# A nanobody interface with a STAS/SEC14 domain-containing protein

The target was a STAS/SEC14 domain-containing protein from *Sphingomonas chungangi*.

Target sequence: MIERVWDEETGIIYVSGLGEWTQADVDDHYSALRRMIGDLRREGKPIRVLSDISQATRQGYAREEHILTQMRRTFRAGDRVAMVTAGASDKAYVRSIVTGLDIAVFASKLPAEMWLLLDEVGAPPPSP

Starting nanobody, numbered sequentially along the chain: QVQLVESGGGLVQAGGTLKLSCAASGSISSALVMAWYRQAPGKQRELVASISRDGGTAYADSVKGRFTISKDNAENTLYLRMNSLKPEDTAVYYCKAVRKEDGRIQHYWGQGTQVTVSS

The predicted pose of the binder on its target:
């Protein structure tokens, strides 16, 4: 299951991913996320996403490649994306998967949220 | 609009301690996040420590266990206590605040204070 919500107070899209996902789950999520991002861009708002996958299972190679394709279709230069994992081991795994994408990976939610809030438009993400 | 002014920098020997202050011209209690950054000559500015509105903190790996960020909402001041200083900590240190003002997120920077750690 994957859910998403816009928080006007922080200017962050919060994504929560739980368990194992089908391709339909991923496609439905990214279709809805692209609509939400489109609305925010039309309002002149920067795109900041906190993706909490700390309760997700590892999805497997084929599903992970599909997710990477969806990320490339969805995010642009200047967008900020933080992914939150369950701990250091999962952080290293996810970091290896998203290598080459402009995505920061964190082992807990608070540092990820503060990193997104500190971002000025177009600033590069910090080193993991 | 808020102005941030850093102080407390200087020259210190390796292993020493400094406490940096960042005085704000307005209230910091409503800032979504405040932070310290540093920039060494020829290097990119890097995040050192951050503190949320509710007091939660985060640190760069290079400073964990040595540096402590804190704030005093009544005095409108952000602090960075730096212990066990190394020559690699030599940099200009900058204070940053992020505030929501009139429905918009605004970013404020201080002018910086020099920290020099001699071996």
């Amino acid at each position: 299951m994957i859910e998403r919500v816009w928080d006007e107070e922080t200017g962050i899209i919060y994504v929560s991913g739980l368990g194992e996902w089908t391709q339909a789950d991923v496609d439905d999520h990214y279709s809805a996320l692209r609509r939400m991002i489109g609305d925010l861009r039309r309002e002149g708002k920067p795109i900041r996403v906190l993706s909490d996958i700390s309760q997700a299972t590892r999805q497997g190679y084929a599903r992970e490649e599909h997710i990477l394709t969806q990320m490339r279709r969805t995010f642009r230069a200047g967008d900020r994306v933080a992914m939150v994992t369950a701990g250091a081991s999962d952080k290293a795994y996810v970091r290896s998967i998203v290598t080459g994408l402009d995505i920061a990976v964190f082992a807990s939610k608070l540092p990820a949220e503060m990193w997104l809030l500190l971002d000025e438009v177009g600033a590069p993400p910090p080193s993991p | 609009q808020v102005q941030l002014v850093e102080s407390g920098g200087g020259l210190v020997q390796a292993g020493g301690t400094l406490k940096l202050s960042c005085a704000a011209s307005g209230s910091i209690s409503s800032a979504l996040v405040m932070a310290w950054y540093r920039q060494a000559p020829g290097k990119q500015r890097e995040l050192v420590a951050s503190i949320s509105r509710d007091g939660g903190t985060a640190y760069a790996d290079s400073v964990k266990g040595r540096f402590t960020i804190s704030k005093d909402n009544a005095e409108n001041t952000l602090y960075l206590r730096m212990n066990s200083l190394k020559p690699e900590d030599t940099a200009v240190y900058y204070c940053k605040a992020v505030r929501k003002e009139d429905g918009r997120i605004q970013h404020y920077w201080g002018q910086g204070t020099q920290v020099t750690v001699s071996s």

All structures and binding outcomes described here were predicted, and none rests on measurement.

## CDR1, CDR2 and the target helix

The first variant was L32F/G56S/A58R. Binder L32, in CDR1, had rested on target L117, while in CDR2 G56 had grazed target L110 and M114, and A58 had met P111. The predicted verdict was greatly reduced binding. No reliable pose emerged; three larger side chains may have crowded the helix, but none could be blamed individually.

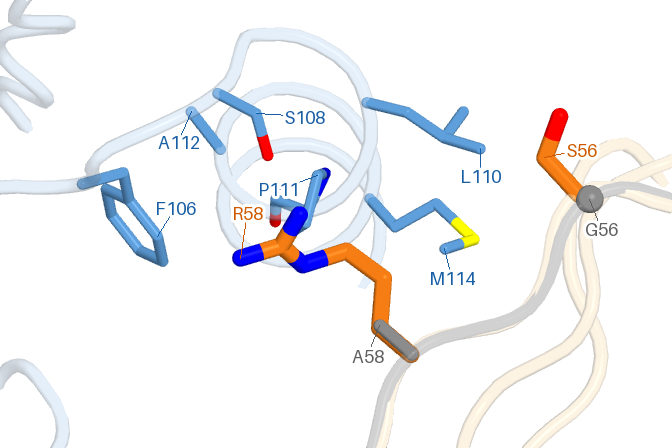
A58R and G56S laid onto the earlier pose near target L110, P111 and M114, with old side chains gray, new ones orange and target residues blue. Only one of the repeated predictions is pictured each time, with dashes for its possible hydrogen bonds; the discussion ignores those that don't recur across predictions.

S52A/G56I/T57N altered CDR2, where S52 had lain against target M114, and G56 and T57 had brushed L110 and M114. With these mutations introduced, modelled binding was far looser. The complex could not be placed with confidence. Losing a flexible glycine may have strained the loop, although that mutation was never isolated.

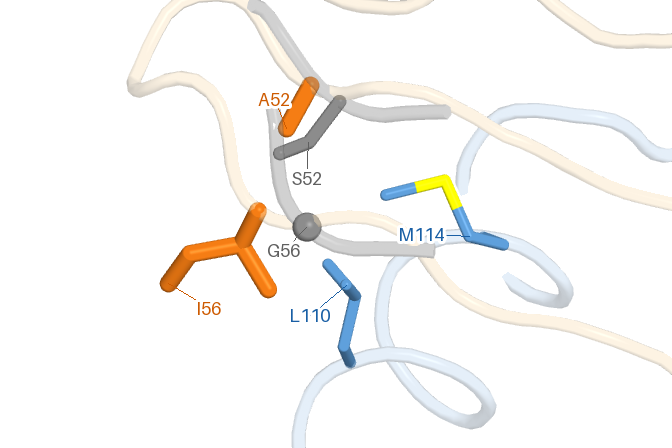
S52A and G56I beside target L110 and M114.

R53E reversed the charge of a CDR2 residue that had formed a salt bridge with target E9. Predicted affinity fell sharply relative to the incumbent, still the starting design. No dependable pose remained, plausibly because two glutamates would repel where opposite charges had paired.

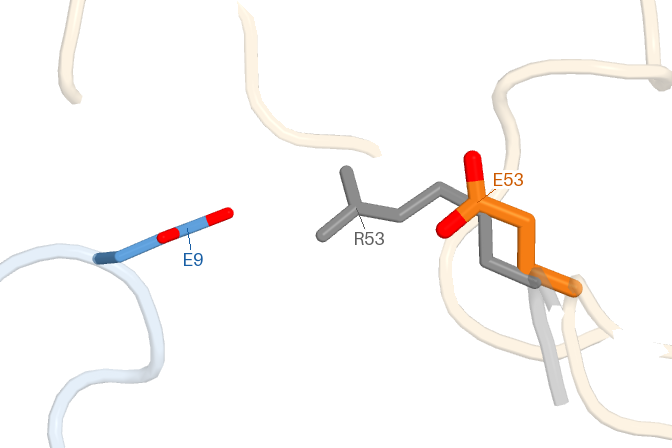
R53E beside target E9.

A35V enlarged a CDR1 alanine that had sat against target L118. The computed verdict was much weaker binding. The binding geometry became uncertain, suggesting that the space beside L118 admitted a methyl group but not a branched side chain.

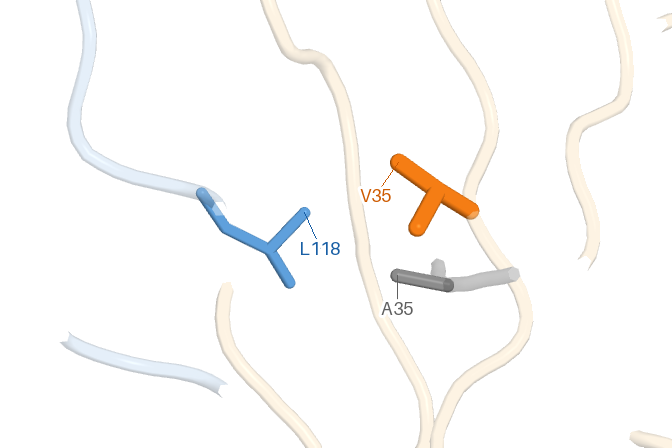
A35V beside target L118.

## CDR3 and the target's E8–G11 segment

V98A shortened a CDR3 residue that had also leaned on target L118. Once it was introduced, predicted binding tightened, and the variant became the incumbent. A98 only skimmed target L117, but binder K96 now lay against L118, and binder K100 and H107 gained hydrogen bonds to the backbones of target E9 and L117, respectively. K96 lost its salt bridge with target E120. In this background, the smaller residue may have let the loop settle differently.

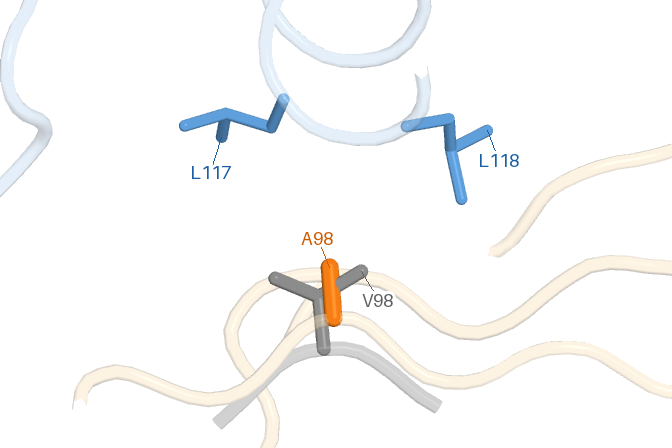
V98A beside target L117 and L118.

I105Y replaced a CDR3 isoleucine in slight contact with target T10, R48 and L117. Modelled affinity decreased relative to the incumbent. The tyrosine lay over target T10 and G11 and hydrogen-bonded to the backbone of E8 and G11, while binder K100 lost its bond to the E9 backbone. The ring may have disturbed a neighbour more than its own contacts could repay.

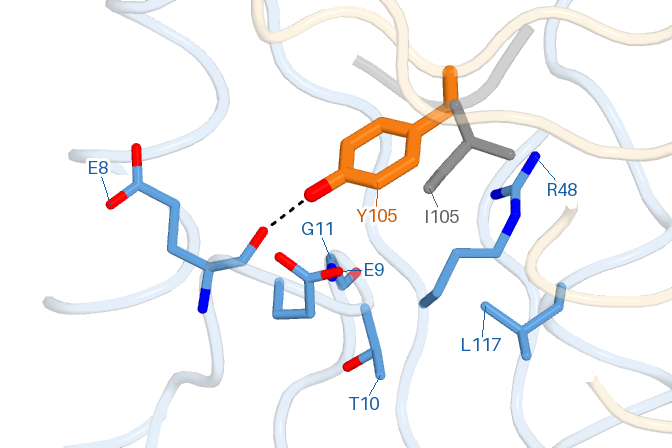
I105Y among target E8, T10, G11, R48 and L117.

K100W replaced the CDR3 lysine that had hydrogen-bonded to the backbone of target E8 and E9 and formed a salt bridge with E9. The predicted verdict was reduced binding. Tryptophan spread across target E8 to G11 without those polar interactions, and binder R53 also lost its bridge to E9. A large ring seemed ill suited to this acidic stretch.

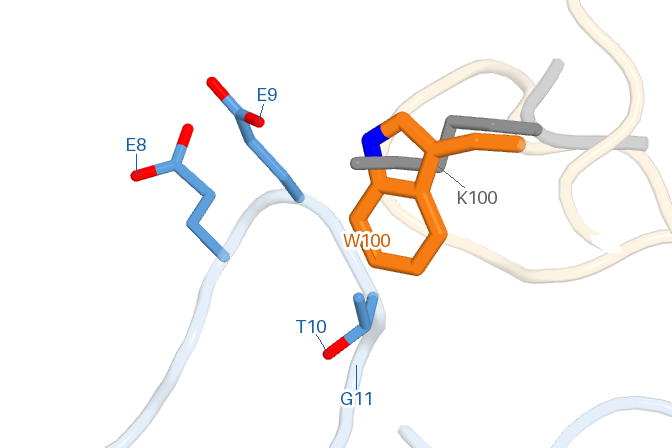
K100W beside target E8, E9, T10 and G11.

A58V/K100N/R104Q combined that lysine with two other sites: binder A58, which had touched target P111, and CDR3 residue R104, which had hydrogen-bonded to the backbone of target G44. Together they gave tighter computed binding and a new incumbent. V58 reached target L110, P111 and M114, N100 kept the bonds to the E8 and E9 backbone without the salt bridge, and Q104 kept the bond to G44. Binder H107 gained contact with target D119, while S52 eased away from M114. Broader hydrophobic coverage by valine was a plausible contribution, but no mutation could be credited alone.

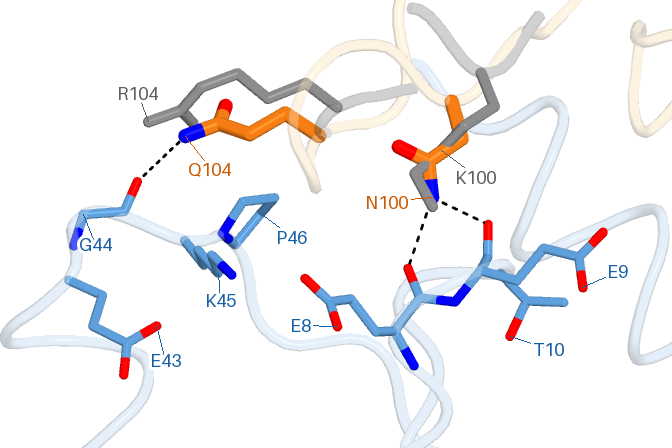
K100N and R104Q near target E8, E9, G44 and K45.

## Between target E9 and the helix

L32N made polar a binder leucine that by then bridged target E9 and L117. Predicted affinity dropped far below the incumbent's. Asparagine still touched L117 and hydrogen-bonded to the E9 backbone, but binder H107 lost its bond to the L117 backbone. An amide was probably a poor substitute for a leucine-to-leucine contact.

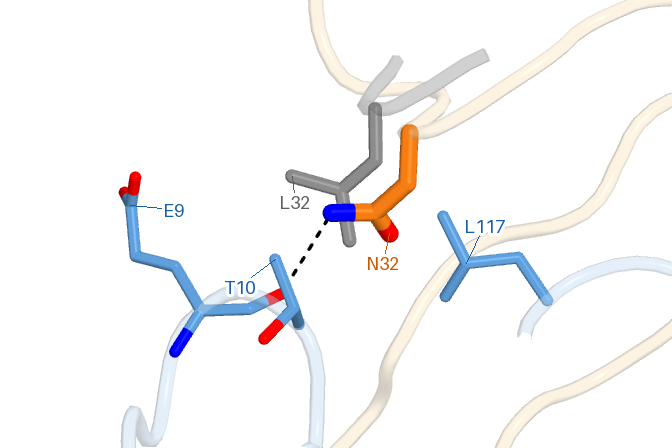
L32N beside target E9, T10 and L117.

N100W removed the binder asparagine bonded to the backbone of target E8 and E9. The modelled verdict was weaker binding. The ring covered target E8, T10 and G11 and made neither hydrogen bond. Tryptophan had thus been unfavourable in two backgrounds, perhaps because it was too bulky for this turn.

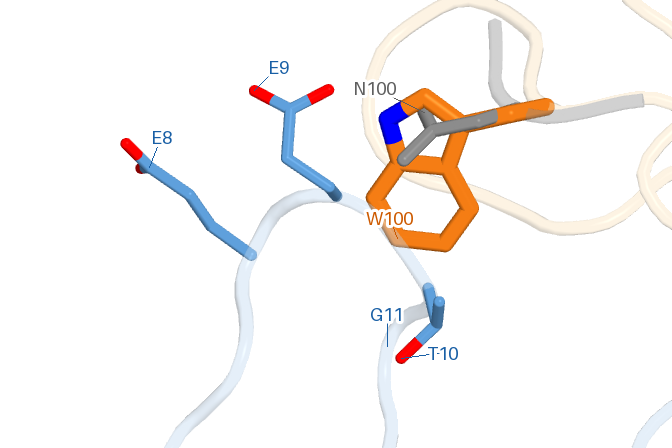
N100W beside target E8, T10 and G11.

L32F, now on its own, exchanged the leucine between target E9 and L117 for an aromatic residue. With it in place, predicted binding loosened greatly. Phenylalanine kept both contacts and added target T10, which binder I105 also reached, but binder N100 lost its bond to the E8 backbone. Taken with L32N, this suggested that leucine's shape mattered as well as its hydrophobicity.

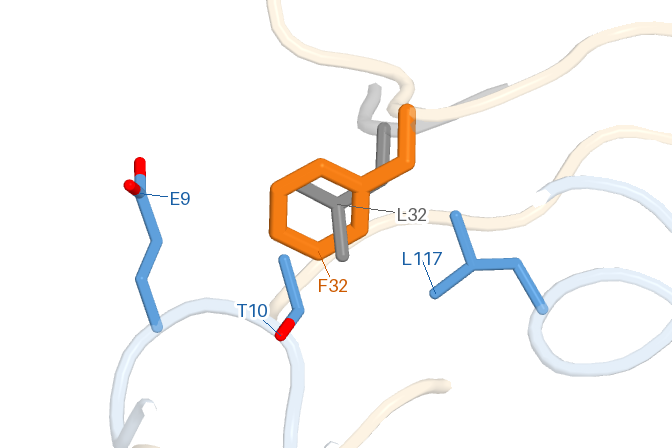
L32F beside target E9, T10 and L117.

S52Y enlarged a CDR2 serine that only just reached target L110 and M114. Computed affinity was far lower than the incumbent's. No trustworthy pose was found, so the serine's sparse contacts may not have signified room for a ring.

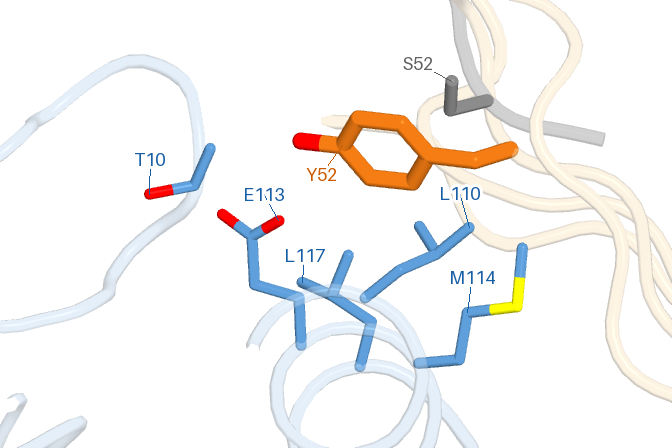
S52Y near target L110, E113, M114 and L117.

S50A/I51F/N100M changed binder S50, which had rested on target M114, I51, which had grazed it, and N100, which had bonded to the E8 and E9 backbone. The predicted verdict was essentially unchanged binding, and the incumbent was retained. A50 and F51 met M114 much as their predecessors had, while M100 traded the hydrogen bonds for contact with target T10. Unless the other mutations compensated, those bonds were dispensable, which pointed to bulk as tryptophan's drawback at this position.

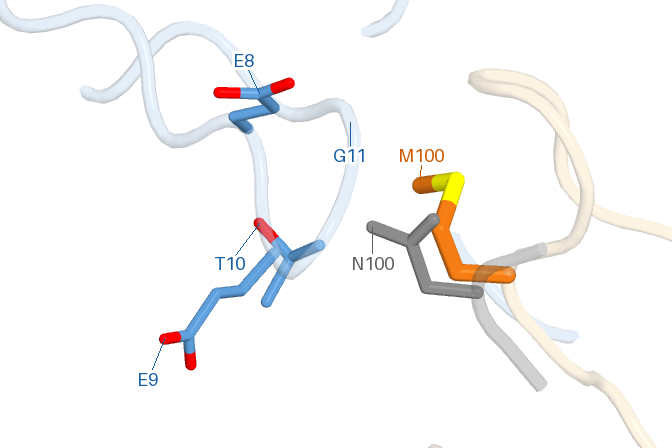
N100M beside target E8, E9, T10 and G11.

S52F put a different ring in place of the serine at the fringe of target L110 and M114. On its introduction, modelled binding became far looser. Phenylalanine pressed on target L110, E113, M114 and L117, and M114 lost contact with binder V33 while gaining framework L47. As tyrosine may have done, the ring probably wedged against the helix and upset its fit.

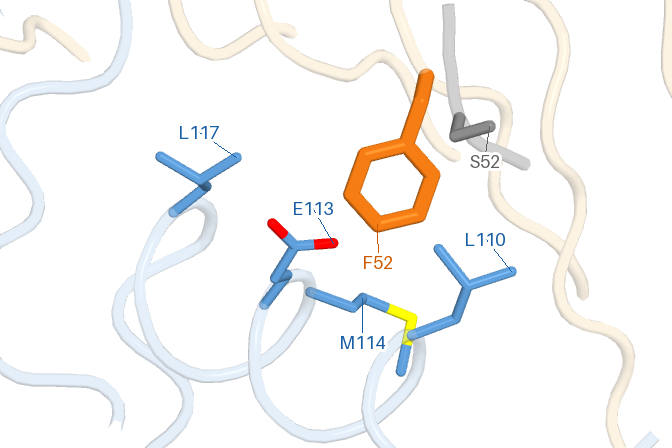
S52F against target L110, E113, M114 and L117.

## Around target L117 and L118

I105L substituted an isomer for the binder isoleucine, which then lay against target R48. Predicted affinity roughly matched that of the incumbent, which was kept. Leucine turned to target L117, while binder K96 lost contact with L118 and H107 with D119. These shifts may have cancelled out.

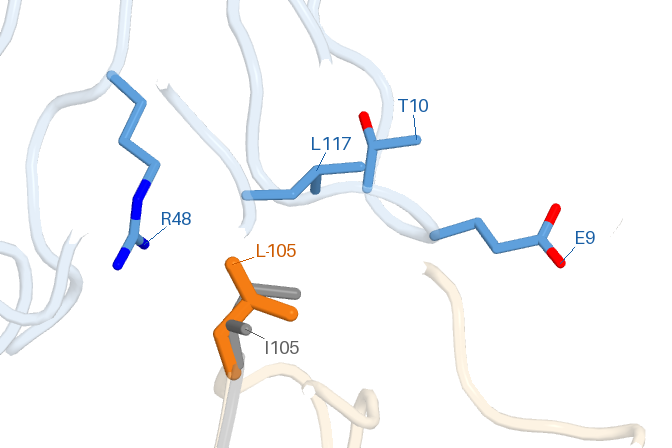
I105L near target T10, R48 and L117.

A98V restored the original valine where alanine had only skimmed target L117. The computed verdict was improved binding, and this variant became the incumbent. V98 again rested on target L118, binder G103 formed a backbone hydrogen bond to target K45, and H107 bonded to the D119 backbone. Binder K96, Q104 and I105 gave up contacts with target L118, G44 and R48, respectively. Because the opposite exchange had also helped, the preference probably depended on the intervening A58V/K100N/R104Q mutations, although the contacts did not show how.

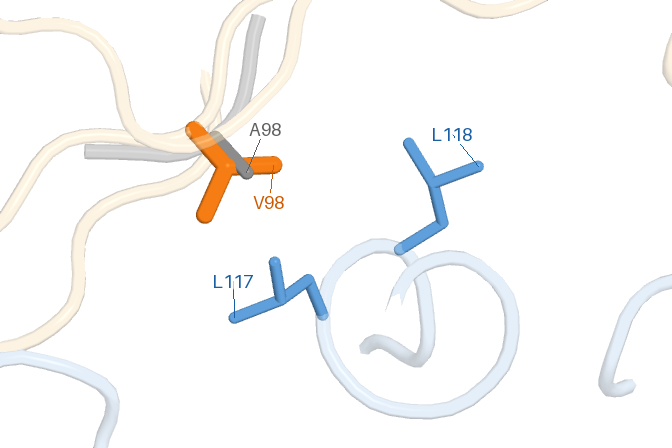
A98V beside target L117 and L118.

L32W/S52M/R53T replaced the binder leucine on target L117, the serine near L110 and M114, and the arginine paired with E9. With all three introduced, predicted binding was much looser. No credible pose resulted. Added bulk and the missing positive charge were both likely liabilities, but their effects could not be separated.

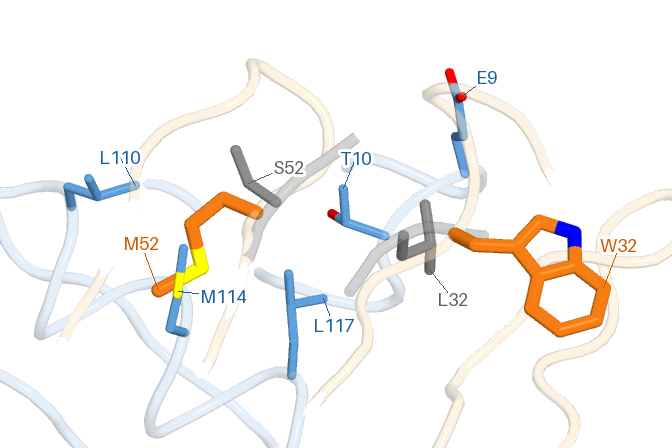
L32W and S52M laid onto the earlier pose near target E9, L110, M114 and L117.

## What the target favoured

The best design differed from the start by A58V/K100N/R104Q, position 98 having returned to valine. It had a confidently modelled interface and was predicted to bind far better than the starting nanobody.

Its sequence: QVQLVESGGGLVQAGGTLKLSCAASGSISSALVMAWYRQAPGKQRELVASISRDGGTVYADSVKGRFTISKDNAENTLYLRMNSLKPEDTAVYYCKAVRNEDGQIQHYWGQGTQVTVSS

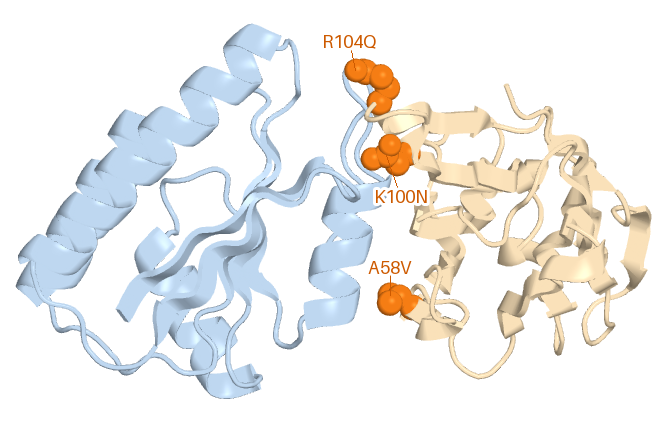
The whole final complex, with the target pale blue, the binder pale orange and side chains differing from the start as orange spheres.

The predictions favoured closely fitted aliphatic side chains along the target helix: binder L32 on L117, V33 across M114, L117 and L118, A35 and L47 on L118, and V58 over L110, P111 and M114. Binder V98 also suited L118, though only in the later background was it preferred to alanine.

Around that core, the favoured design met acidic target residues with positive charges or hydrogen-bond donors. Binder R53 paired with E9, K96 and framework W109 engaged E120, and N100 and H107 bonded to the backbone at E8–E9 and D119, respectively. Position 100 appeared not to require a charge, and position 105 accepted isoleucine or leucine.

The predictions argued against aromatic rings at binder positions 32, 52, 100 and 105, asparagine at 32, valine at 35 and an acidic residue at 53. They favoured preserving the snug fit against the helix over adding contacts with larger side chains.